A surface made of helices, strands and loops poses a mixed chemical problem. At this site on a DUF547 domain-containing protein from Flavobacteriaceae, alanines, leucines and prolines lie among lysines and aspartates. A binder has to cover nonpolar groups without stranding charged ones away from water, and its loops have to fit the contours between them.

The target sequence: MQRITAVLVFIFFVSATPHPISYGKLPDERLEQQVPLDHSAWDLLLKKHVDAAGNVAYKQFAADSLALAQYLSFLTKNAPLESWTKQEKLAYYINLYNAATVKLILDHYPLKSIKDLKSPWGHKIVPLGKDTISLGHLEHRILRKMDDPRIHFAINCASYSCPKLLNEAFISSTIDTQLDKAARGFINDPSRNQLSGPEVSLSQIFKWYKKDFTKNGSLTAYINRYSTKVLSSDTKISYLKYNWALNEKQ

The starting binder, a nanobody (VHH): EVQLVESGGGLVQPGRSLTLSCAASGFTIRYALMGWYRQAPGKQRELVAAITGEGTDYADSVKGRFTISRDNAKNSIYLQMNSLRPEDTALYYCARILFFGIFSDKNYWGQGTQVTVSS

Residues are numbered sequentially along each chain, not by an antibody scheme, and CDR1 to CDR3 are the nanobody's binding loops. All structures and outcomes here are computed, and none has been confirmed by experiment. Every mutation is in the binder, and each design is compared with the parent sequence, the best one up to that point.

## Design 1: L33R and G53W

L33R in CDR1 and G53W in CDR2 together have a strongly negative predicted effect. In the parent sequence, L33 rests against target S65 and L66, while G53 grazes target A62 and A63. The variant cannot be placed reliably, so its contacts are unknown. A charge beside leucine or a bulky ring close to the helix could each be responsible.

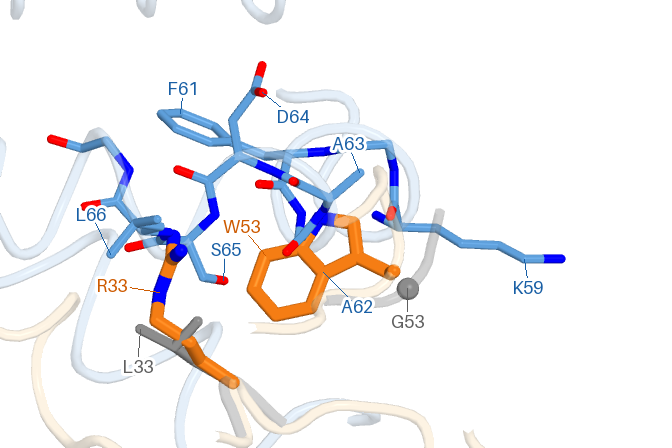
G53W and L33R laid onto the parent pose near target A62, A63, S65 and L66, with old side chains gray, new ones orange and target residues blue. Each close-up shows one of several predicted models, with close polar atoms joined by dashes; the text follows the consensus of the predictions, so the two can differ.

## Design 2: Y58R

With Y58R in CDR2, the nanobody is predicted to bind more tightly. Neither tyrosine nor arginine holds a stable contact with the target, so although the binder repositions, the contacts do not explain the gain. Y58R enters the parent sequence.

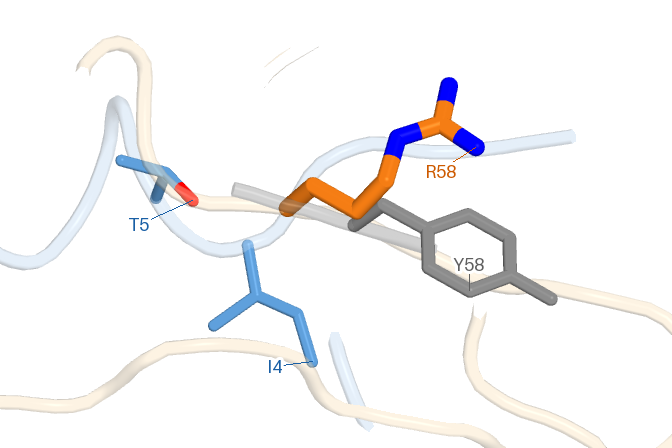
Y58R, shown with target I4 and T5.

## Design 3: I102P

The CDR3 mutation I102P makes binding much less likely, by the model. Isoleucine lies against target K130, whereas proline finds no lasting partner. The pose changes, and binder F100 loses target S73. Proline restricts the backbone and lacks an amide hydrogen, so it may distort the loop as well as remove a contact.

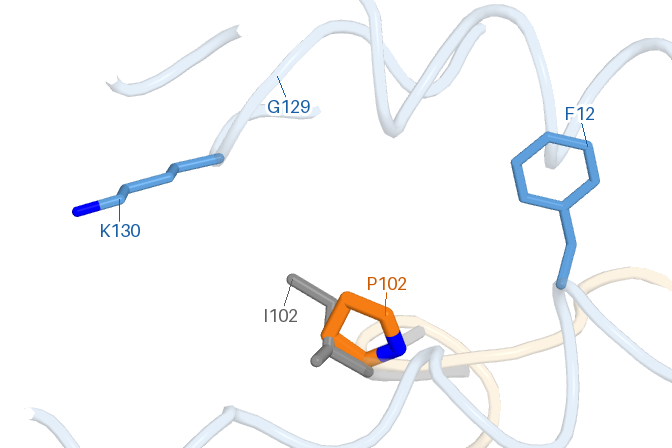
I102P, shown with target F12, G129 and K130.

## Design 4: R96T and G101E

Combining R96T and G101E in CDR3 gives far weaker predicted binding. Binder R96 donates a hydrogen bond to the backbone of target D107, while G101 has no consistent contact. The model finds no dependable pose for the variant. Threonine is probably too short to replace arginine, and glutamate may strain a loop shaped around glycine, but the two effects cannot be separated.

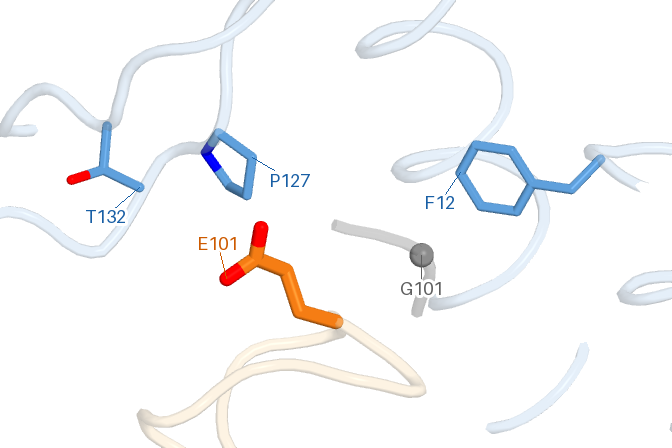
G101E laid onto the parent pose, with target F12, P127 and T132.

## Design 5: L98V and I102P

The predicted effect of L98V with I102P, both in CDR3, is strongly negative. Valine keeps leucine's hydrogen bond to target K103, which uses the binder's backbone, while proline again gives up target K130 as the binder moves. Since I102P alone brings a large penalty, this design says little about valine.

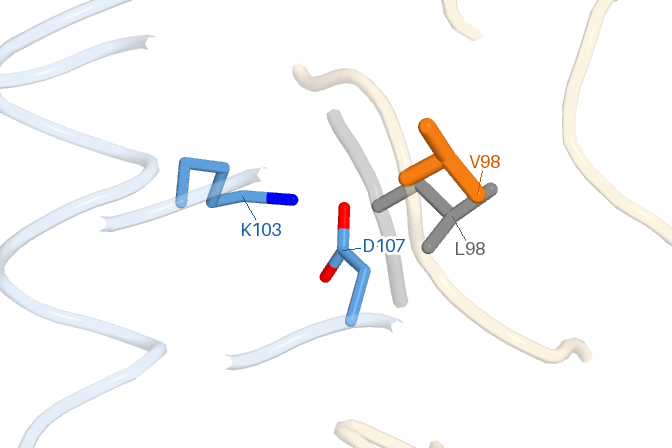
L98V, shown with target K103 and D107.

## Design 6: G53V

Carrying G53V in CDR2, the binder is predicted to bind far more weakly. Glycine only brushes target A62 and A63, whereas valine presses against both and the pose changes. Added contact is not necessarily useful: the loop probably needs to approach this helix more closely than a branched side chain allows.

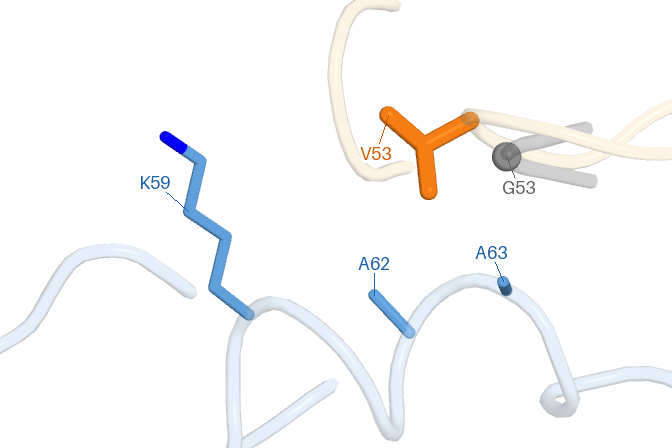
G53V, shown with target K59, A62 and A63.

## Design 7: F103S

F103S in CDR3 leaves the nanobody much less likely to bind, by the model. The phenyl ring spans target T76, P127, K130, D131 and T132. Serine, in an altered pose, merely skims P127. A broad ring can cover both proline and the carbon portions of polar side chains, and losing that cover probably explains the drop.

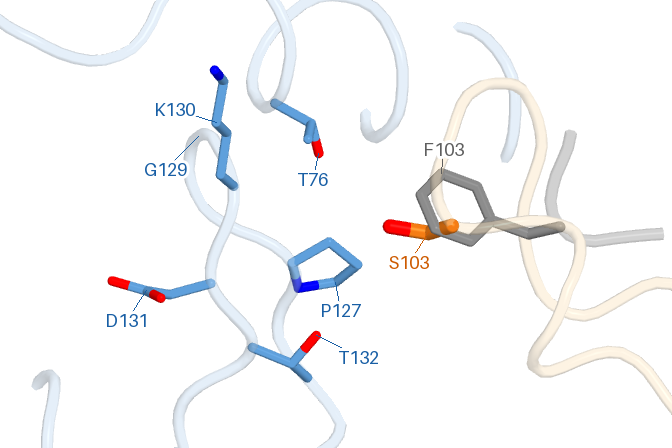
F103S, shown with target T76, P127, K130, D131 and T132.

## Design 8: F100L

F100L in CDR3 has a positive predicted effect. Phenylalanine lies along target helix residues L66, A69, Q70 and S73, while leucine keeps only A69 and Q70. As the binder resettles, its K106 meets target T132. The smaller, still hydrophobic side chain may allow a better overall fit. F100L joins Y58R in the parent sequence.

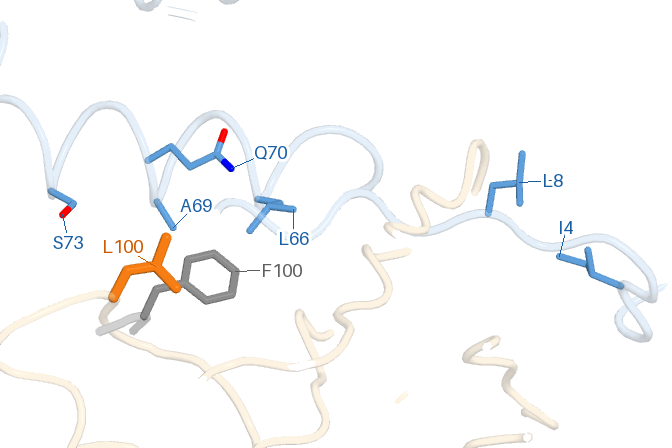
F100L, shown with target L66, A69, Q70 and S73.

## Design 9: G55F and L100P

With G55F in CDR2 and L100P in CDR3, predicted binding is far weaker. F55 sits against target A63, which glycine scarcely reaches, while P100 retains target A69 but not Q70. In the new pose, binder T52 gains a hydrogen bond to the target A62 backbone and a contact with target S65.

Against these gains, binder Y31 loses target P110, binder K106 loses target T132, and a backbone-to-backbone hydrogen bond that the parent sequence makes between its G53 and target A62 disappears. Either mutation could drive the rearrangement.

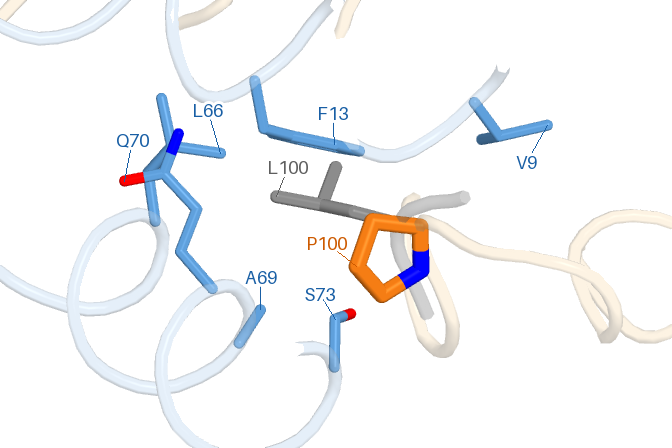
L100P, shown with target L66, A69, Q70 and S73.

## Design 10: Y31I

The model rates Y31I, in CDR1, as less likely to bind. Tyrosine bridges target K59 and A62 in a helix and Y109 and P110 in a loop, but isoleucine reaches only Y109. The binder moves, and its G53 loses the hydrogen bond to target A62. The ring's length and flat face appear to supply something that hydrophobicity alone does not.

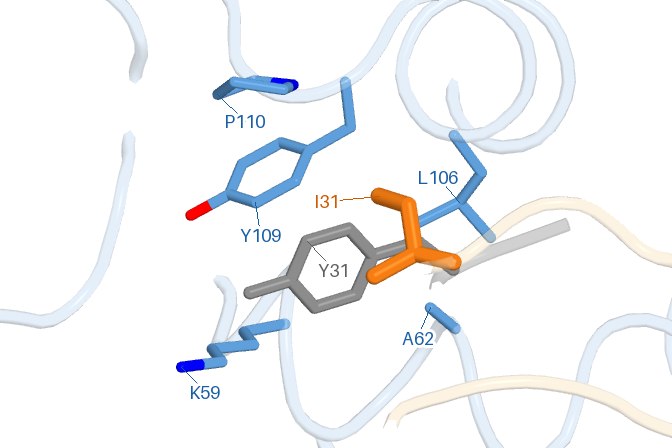
Y31I, shown with target K59, A62, Y109 and P110.

## Design 11: G53R and R58Y

Pairing G53R with the reversion R58Y in CDR2 has a strongly negative predicted effect. In the parent sequence, G53 bonds to the backbone of target A62 and R58 has no regular partner. The variant has no trustworthy pose. Crowding at position 53 would agree with the valine and tryptophan designs, although this pair also undoes an earlier favorable mutation.

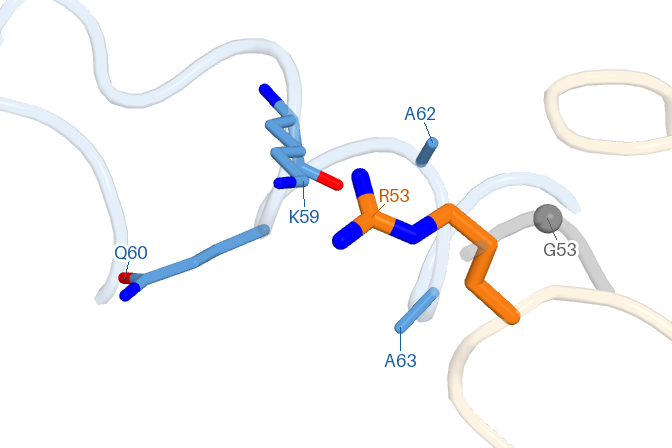
G53R laid onto the parent pose, with target K59, Q60, A62 and A63.

## Design 12: T56W

The CDR2 variant T56W is predicted to bind more weakly. Threonine lightly touches target A63, while tryptophan makes no persistent contact. The pose changes, and the bond between binder G53 and target A62 is lost. The large ring may disturb the loop while offering nothing in return.

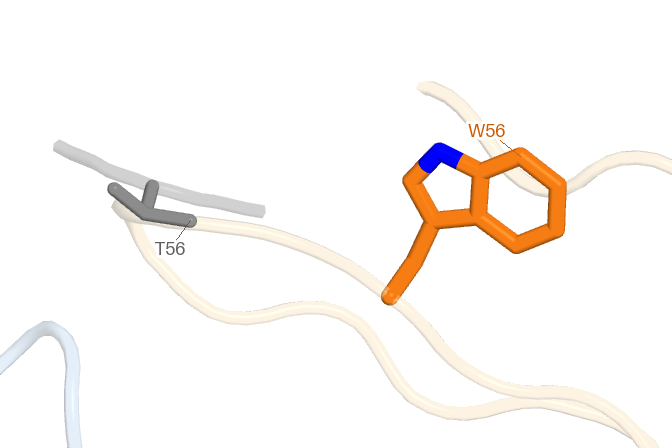
T56W, with the old binder laid onto the new pose and no target residue near enough to draw.

## Design 13: A59F

A59F in CDR2 leaves predicted binding essentially unchanged. Alanine has no stable contact, and phenylalanine just reaches target L66. The binder adjusts, and its G53 gains a backbone hydrogen bond with target A63. An extra modelled bond need not bring a net benefit, and the parent sequence keeps alanine.

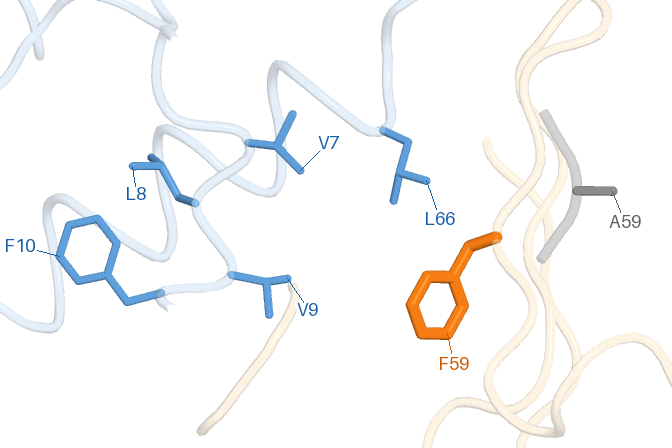
A59F, shown with target V7, L8, V9, F10 and L66.

## Design 14: T52S and R58Y

Together, T52S and R58Y in CDR2 make binding more likely, by the model. Threonine touches target A63 and hydrogen-bonds to its backbone, whereas serine bonds to the backbone of target A62. Position 58 still has no steady partner. In the shifted pose, binder G53 loses its bond to A62, and binder L100 gains target L66.

Serine keeps the hydroxyl without the methyl group, which may ease the fit against the helix, but T52S is not tested alone and the gain belongs to the pair. Both mutations pass into the parent sequence.

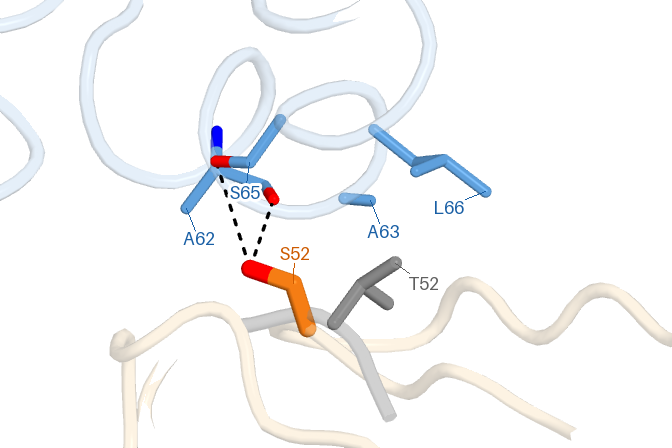
T52S, shown with target A62, A63, S65 and L66.

## Design 15: F99G

The predicted effect of F99G in CDR3 is about neutral. Phenylalanine covers target I125 and P127, and glycine holds neither. Elsewhere, binder L47 gains target L66 and binder L100 gains target S73, while binder F103 loses target T132. These changes may offset one another. The mutation is not carried forward.

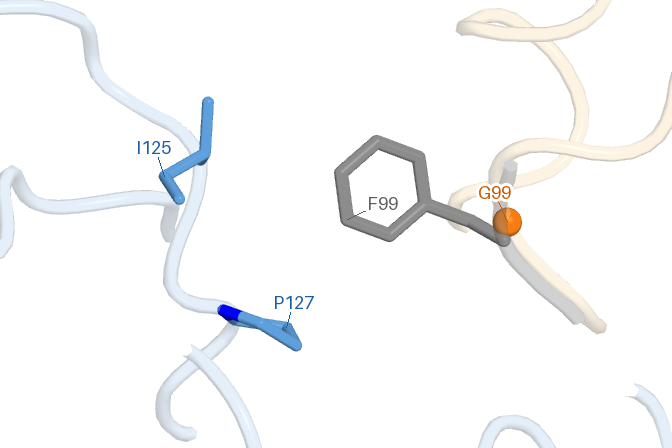
F99G, shown with target I125 and P127.

## What the predictions favor

Design 14 is the best overall. It differs from the start by T52S and F100L, position 58 having returned to tyrosine, and is predicted to bind far more tightly, with a confidently modelled interface.

Its sequence: EVQLVESGGGLVQPGRSLTLSCAASGFTIRYALMGWYRQAPGKQRELVAAISGEGTDYADSVKGRFTISRDNAKNSIYLQMNSLRPEDTALYYCARILFLGIFSDKNYWGQGTQVTVSS

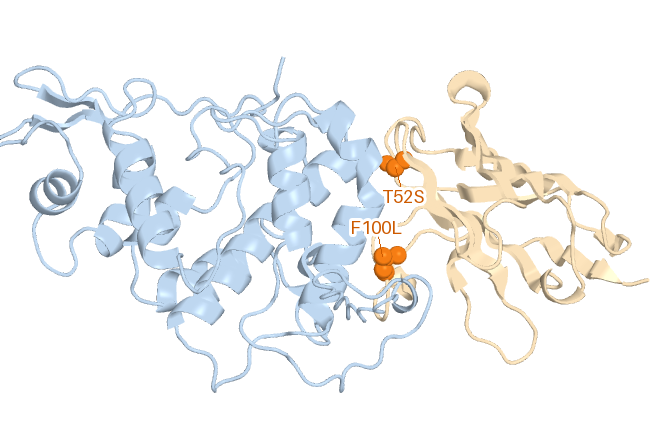
The final complex, with the target pale blue, the binder pale orange and side chains that differ from the start as orange spheres.

The predictions favor aromatic rings at two binder positions: Y31 across target K59, A62, Y109 and P110, and F103 on the patch around target P127. The ring of F99 appears dispensable. Along the target helix from S65 to Q70, binder L33 and L100 supply nonpolar contact, with leucine preferred to phenylalanine at 100. Hydrogen bonds in the best design join binder S52 and R96 to the target backbone at A62 and D107, respectively, and the binder L98 backbone to target K103, although no design isolates their contributions.

The model also favors a compact CDR2 that keeps glycine at 53. It disfavors added bulk there or at 56, proline at 102, and the pairing of F55 with P100. Throughout, the predictions seem to reward a close fit of the loops more than added contact.